Designing a minibinder against a GNAT family N-acetyltransferase from Minwuia

A loop leucine, with a tyrosine on one side and a proline on the other, sits in the middle of the site on this target, a GNAT family N-acetyltransferase from Minwuia. Charged residues precede it, and a stretch rich in alanine, glycine and proline follows.

Target sequence: MAETAVVRVAEGPSEIAVAKRFFLDYAASLDVDLCYQGFDQEMARFPGEYRPPKGALLLAWKGDEPVGVVGLRPHASGAAEMKRLYLTDTARGTGLGRRLAAAVVERARDLGYPGVVLDTLTSMTAAQGIYRKMGFREYLPAADGGHPDLLYFRLGF

Starting binder: GEGGRYLLPFEDLRELYRYAMAMLNDPEVSEEDREVLRRLLNLLHGLSEEDFPLSRRALEAYEAWREAKERSDEEAVRALRVFYEELERQ

A model of the two together, with the target as the first chain:
Amino acid sequence: MAETAVVRVAEGPSEIAVAKRFFLDYAASLDVDLCYQGFDQEMARFPGEYRPPKGALLLAWKGDEPVGVVGLRPHASGAAEMKRLYLTDTARGTGLGRRLAAAVVERARDLGYPGVVLDTLTSMTAAQGIYRKMGFREYLPAADGGHPDLLYFRLGF
Amino acid sequence: GEGGRYLLPFEDLRELYRYAMAMLNDPEVSEEDREVLRRLLNLLHGLSEEDFPLSRRALEAYEAWREAKERSDEEAVRALRVFYEELERQ
């Protein structure tokens, strides 16, 4: 029988190190000078804002094997921001990405945020479809918070 | 002036919005034009997946922007100034 994945908050230095490794894997999977520029600062401060009381790192596990990550941090709009959703190859195509995204949404609600925001590349049409099915809708970001190569989605509570 | 109302699809509004953001970051854009771009973006920010109503004059300015952006950023930014001004009138 295939193992059912478990999604939970990363706890302790060893699990935070796993999350950091997956954030690095996320960055390596993208075609991206832009990610590296902002991403280097994020990694230098890791876990940065991805920690209590306002943030979190969530990991997906098949048994003892970590297979995915997502981060939640505060956004300048006052919403929670979902970032760096990444799965290993063996976990893709199993619905786990949606489960990680749903876990961030539930965590943001539990933390008292008014909603969740995210950005994604214009080329990632399958991910965009998943976010729309979860109730996210595209919106136009504030001028100082936007980038022309990205689409921006939000879900209000 | 008065004219019919037109609905600009959200996808087209998004394209214009992204262009305006790119021009706001362009070091060759004048400070006067940057202020117009900021006002335009502030007028539109927060809009979500809805078709956007335009007066006839706003639509004409939108179409001028579409033509100009393939040829000249200076002309395209001038068209965005007209577009912003027409949006404020409606």

All structures and binding outcomes here are computational estimates, and none has been measured.

The binder has 90 residues, so any higher number belongs to the target. At the start, binder helix 1 surrounds target L140 with F10, L13, R14 and Y17, then continues toward P148. Helix 2 touches A143, and binder loop 45–49 hydrogen bonds to the backbone of E138 and L140. Each variant is made from the parent, meaning the best design so far, and only improvements carry forward.

1. The binder is altered by R14F/E50A, and its predicted grip loosens greatly. In the parent, R14 on helix 1 forms a salt bridge with E138 and lies against L140 and L151, while loop residue E50 only grazes R137. The variant cannot be placed reliably on the target. Phenylalanine has no charge to offer E138, which is a likely cause, though neither change is tested alone.

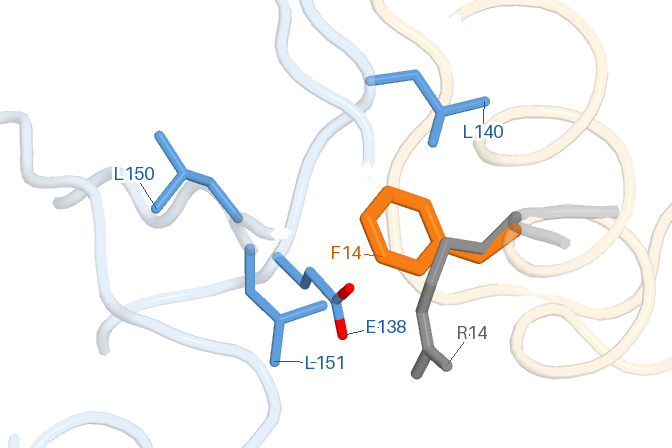
R14F beside E138, L140, L150 and L151, with the old side chain gray, the new one orange and target residues blue. Dashes in these pictures mark polar contacts in a single prediction; a bond that most other predictions lack is treated as absent in the text.

2. The modelled interaction of the N25M/R38K/F52I variant gains strength over the parent. N25 on helix 1 has no consistent partner, whereas methionine reaches H147 and P148, whose rings suit a flexible nonpolar chain. Positions 38 and 52 make no lasting contact before or after, so M25 is the plausible contributor, without proof. All three changes carry forward.

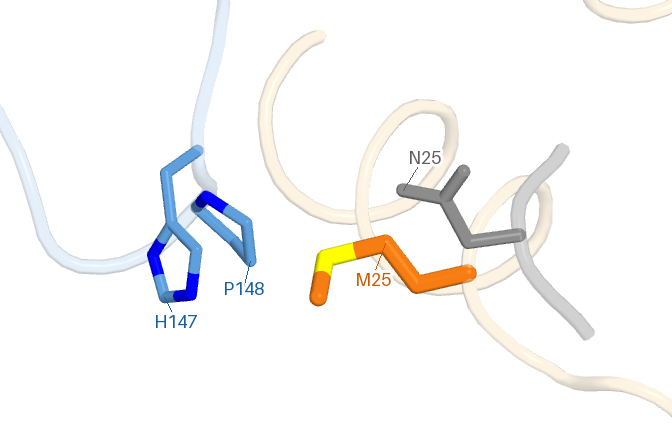
N25M with target H147 and P148.

3. The changes L13F/H45R/E49A are made, and the predicted outcome is a steep decline in binding. In the parent, L13 touches L140, H45 touches A142, and E49 pairs with R132 and R137 while hydrogen bonding to the E138 backbone. No dependable complex emerges for the variant. Removing an acid and adding an arginine may make the binder loop a poor match for this arginine-bearing patch.

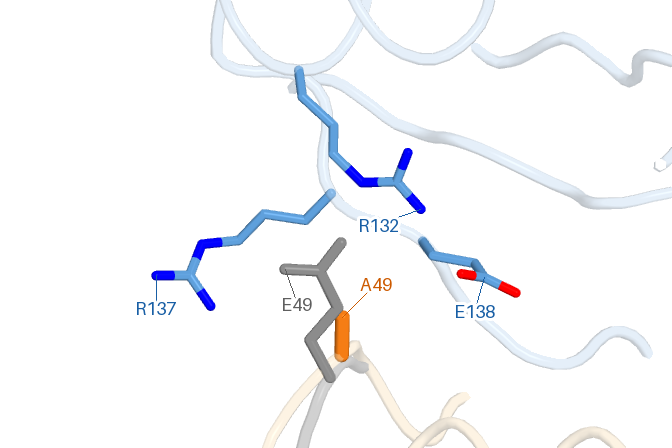
E49A with target R132, R137 and E138.

4. Modelling places N42E/G46R/E49A below the parent. E42 on helix 2 picks up A142 and a hydrogen bond to the A143 backbone, but R46 and A49 both disengage, and neighbouring L47 and S48 lose their bonds to the target backbone. Glycine allows conformations that arginine disfavors, so losing G46 may distort the loop just as losing E49 removes its salt bridges.

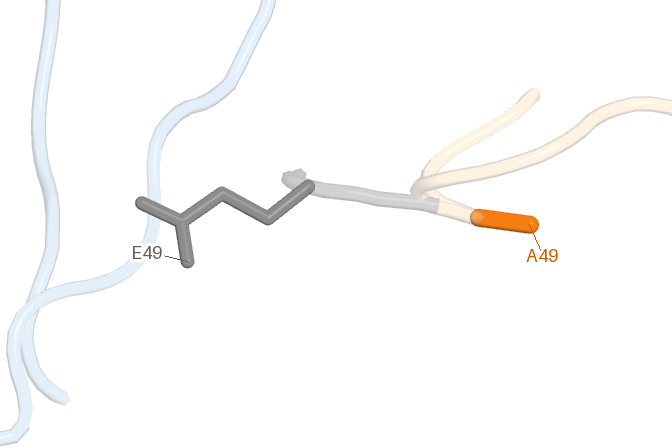
E49A, with the old binder laid onto the new pose and no target residue near enough to draw.

5. Applied to this binder, Y17M/R18N/E49I is predicted to be very detrimental to binding. M17 keeps L140 but gives up the tyrosine's packing and hydrogen bond at P141. N18 touches P148 without arginine's bond to its backbone, and I49 keeps a backbone pairing with E138 but cannot form salt bridges. New contacts from K38, N42 and H45 apparently fail to offset these losses.

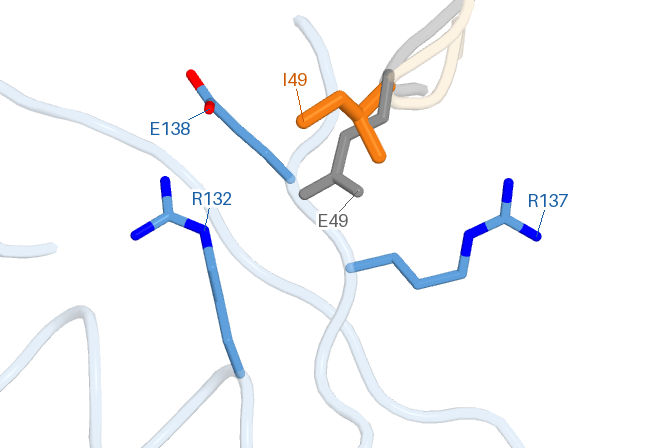
E49I with target R132, R137 and E138.

6. With Y17W/E75A, the binder's predicted grip tightens. Tryptophan gives up the tyrosine's hydrogen bond to P141, but still covers L140 and P141 and now reaches Y152. Nearby, M21 and N42 engage A143, and H45 meets P141. The larger ring probably fills this nonpolar surface better, since position 75 on helix 4 has no regular target contact either way. Both changes join the parent.

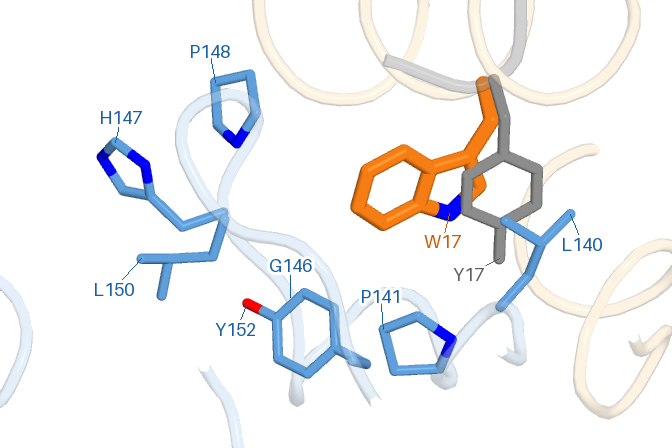
Y17W among target residues including L140, P141 and Y152.

7. The R5D/R34K/W65F variant keeps about the same computed binding strength as the parent. These positions, in strand 1, helix 2 and helix 3, stay out of the interface before and after. K38 gains a contact with A143 to no evident effect, and the parent stands.

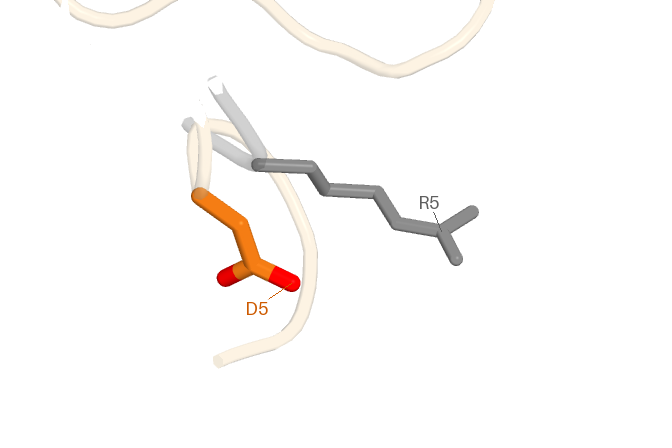
R5D, with no target residue close enough to show.

8. Making the changes D12A/R39G leaves predicted binding essentially unchanged. Neither position, on helices 1 and 2 respectively, holds the target directly. Elsewhere, R14 and W17 gain contacts while L13, M21 and N42 lose some, so the shifts may be minor or may cancel.

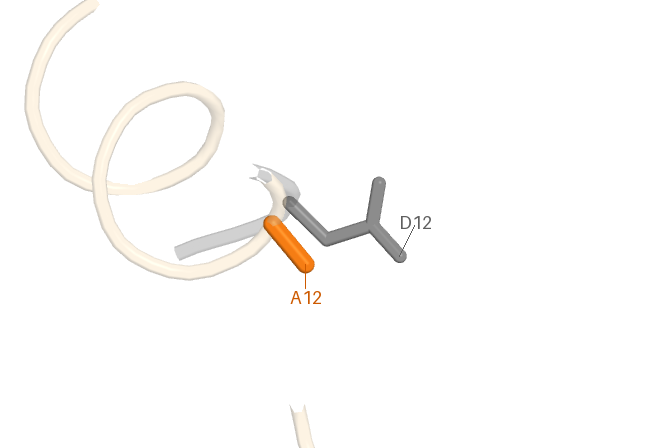
D12A, with no target residue in drawing range.

9. The prediction for E2R/R39G/A76G puts it roughly level with the parent. The old and new residues all lie outside the interface. W17 gains a hydrogen bond to P141, while the L13 contact with L140 and the N42 bond to A143 drop out again, suggesting that neither is essential.

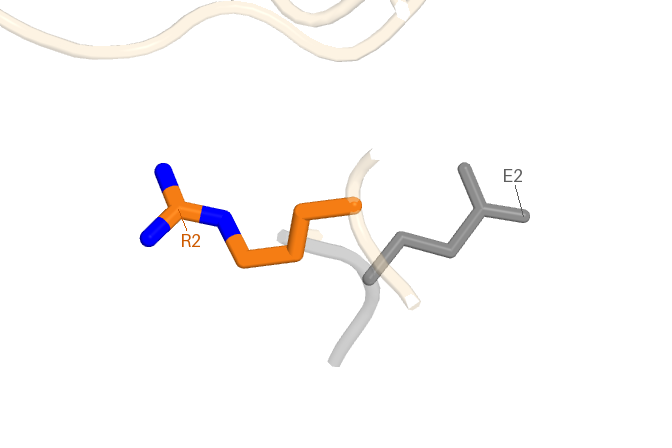
E2R, with the old binder overlaid on the new pose and no target residue near enough to show.

10. R18T/L41R is expected to harm binding badly. Threonine touches P148 but loses the backbone hydrogen bond made by the longer arginine. R41 on helix 2 still meets A143, now bringing a charge to a small nonpolar residue. M21 also loses A143, H147 and P148, so either change may be disturbing the neighbouring packing.

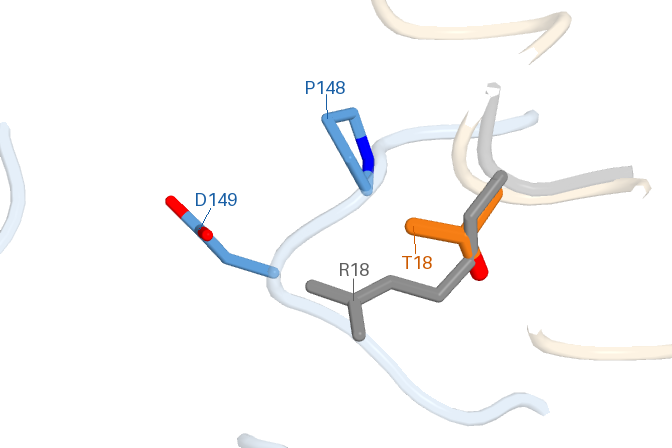
R18T with target P148 and D149.

11. The binder is altered by L13F/R18I, and its modelled grip loosens. Despite its size, F13 only brushes L140, against which leucine sits well. I18 trades the hydrogen bond at P148 for simple packing. L47 gains contact with L140, but apparently too little to compensate.

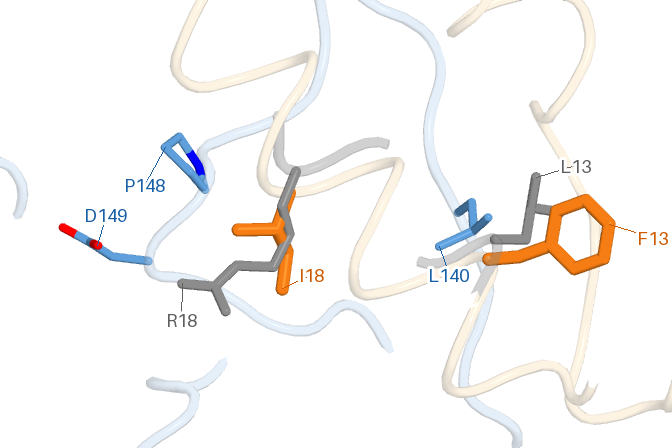
R18I and L13F with target L140, P148 and D149.

12. The F10I/R14Q/L24E variant loses a great deal of predicted strength against the parent. There, F10 covers E138 and L140, R14 pairs with E138, and L24 skims A143. The variant's placement is too uncertain to read contacts from. Neutral glutamine cannot replace the salt bridge, which fits variant 1, although the missing ring or added acid could also matter.

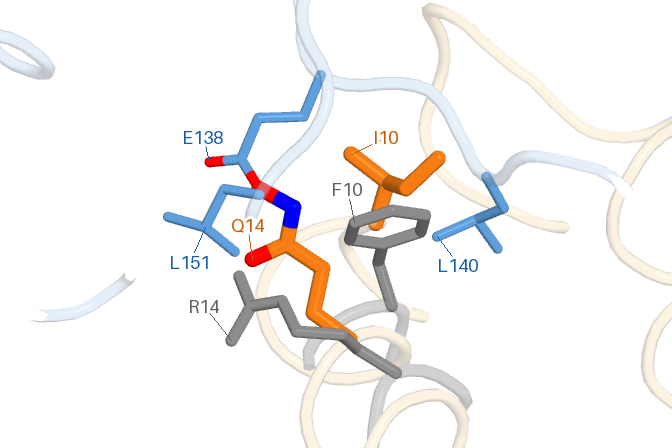
R14Q and F10I with target E138, L140 and L151.

13. The changes W17F/H45Q/S48D bring a decline in computed binding. F17 retains L140 and P141 but falls short of Y152. In the binder loop, Q45 swaps its P141 contact for a bond to the A143 backbone. D48 gains a salt bridge with R154 while losing serine's contacts with E138 and Y139, so a new charge pair does not guarantee a net gain.

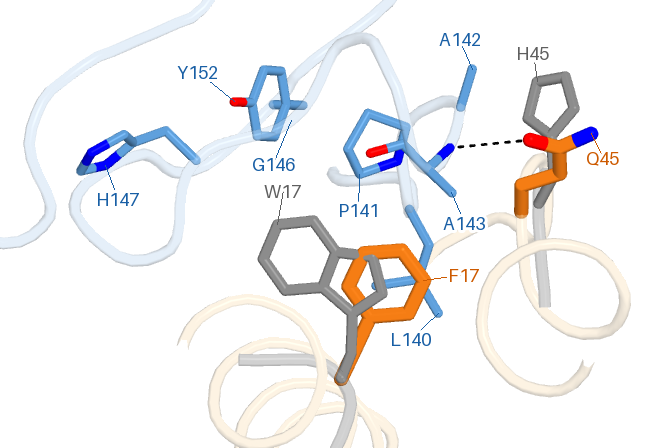
W17F and H45Q with target residues including L140, P141, A142, A143 and Y152.

14. Modelling ranks R18K/M21F/E49M far below the parent. K18 keeps the positive charge but not the bond to P148, hinting that arginine's reach and shape matter. F21 loses H147, as does the nearby M25. M49 has no salt bridge to R132 and hardly meets E138, and the G46 backbone bond to L140 disappears, so both ends of the interface suffer.

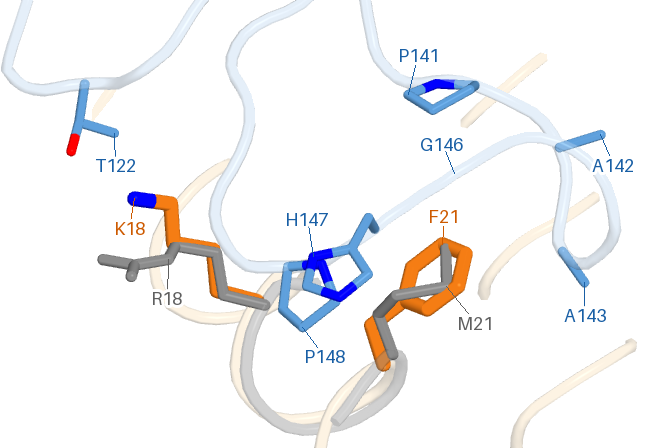
M21F and R18K with target residues including A143, G146, H147 and P148.

15. Applied to the parent, W17Y/M25N/K38R is predicted to be detrimental to binding. All three changes restore starting residues. Y17 recovers its bond to P141 but loses Y152, N25 loses H147 and scarcely reaches P148, and R38 gives up a marginal touch on A143. This supports the packing explanations for variants 2 and 6 without separating them.

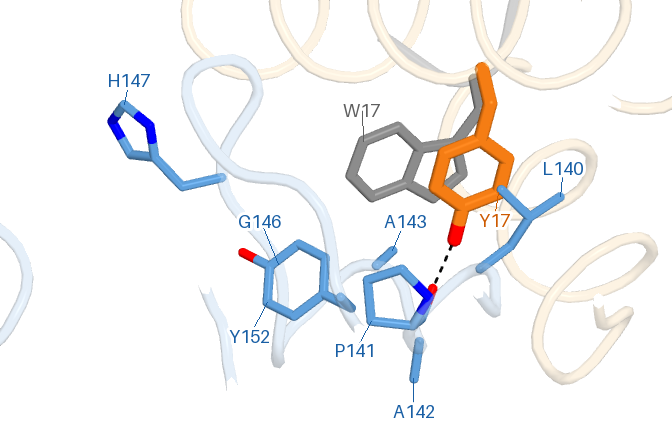
W17Y with target residues including L140, P141 and Y152.

16. With R14G/N42R/E49Q, the expected grip becomes much looser. Glycine removes the E138 salt bridge and the L151 contact, and may also destabilize helix 1. R42 loses the bond to A143. Q49 still hydrogen bonds to the E138 backbone but has no charge for R132, so the missing salt bridges are a reasonable suspect.

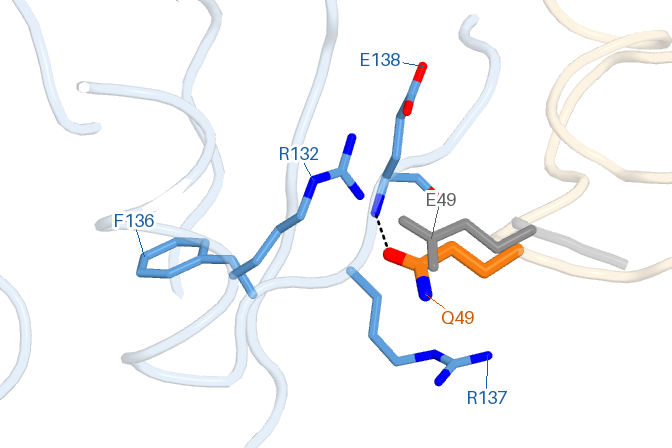
E49Q with target R132, F136, R137 and E138.

17. The computed interaction of the W17Y/M21K/M25D variant is far weaker than the parent's. Y17 again misses Y152. K21 hydrogen bonds to the backbone of A143 and G145 but leaves H147 and P148, and D25 disengages. The drop exceeds that of variant 15, which shares W17Y, suggesting that charges are poor substitutes for these methionines.

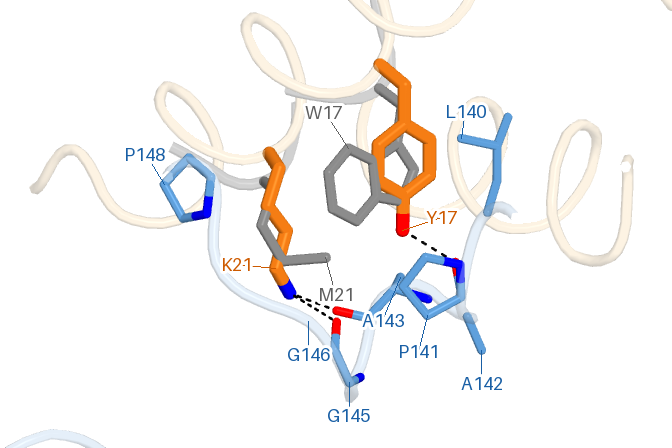
M21K and W17Y with target residues including L140, P141, A143, G145 and P148.

The best design is variant 6, which carries Y17W/N25M/R38K/F52I/E75A relative to the start. It is predicted to bind far better than the starting binder, and its interface is modelled with confidence.

Final sequence: GEGGRYLLPFEDLRELWRYAMAMLMDPEVSEEDREVLKRLLNLLHGLSEEDIPLSRRALEAYEAWREAKERSDEAAVRALRVFYEELERQ

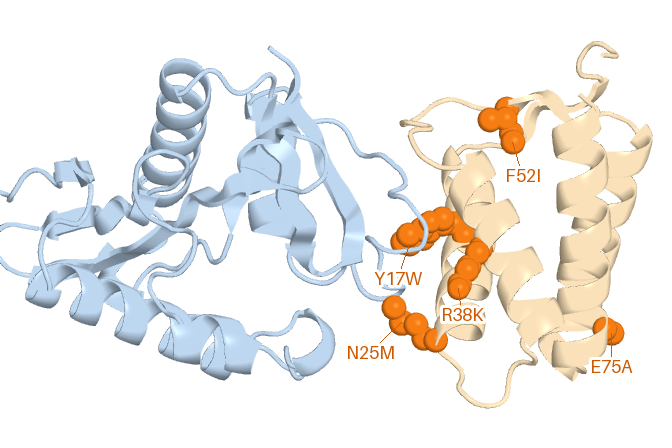
The final complex, with the target pale blue, the binder pale orange and side chains that differ from the start as orange spheres.

Since every variant combines changes, the preferences at single positions are inferences. Along binder helix 1, the predictions favor broad nonpolar coverage: tryptophan at 17 spanning L140, P141 and Y152, F10 and L13 beside L140, and methionines at 21 and 25 against H147 and P148. They also favor keeping R14 for E138, R18 for the P148 backbone and E49 for R132, as every variant replacing one of them fares worse. In the binder loop, the small residues G46 and S48 appear to suit close pairing with the target backbone. The predictions argue against a smaller side chain at 17, charges at 21 and 25, bulk at 46, and giving up established contacts for a new hydrogen bond or salt bridge.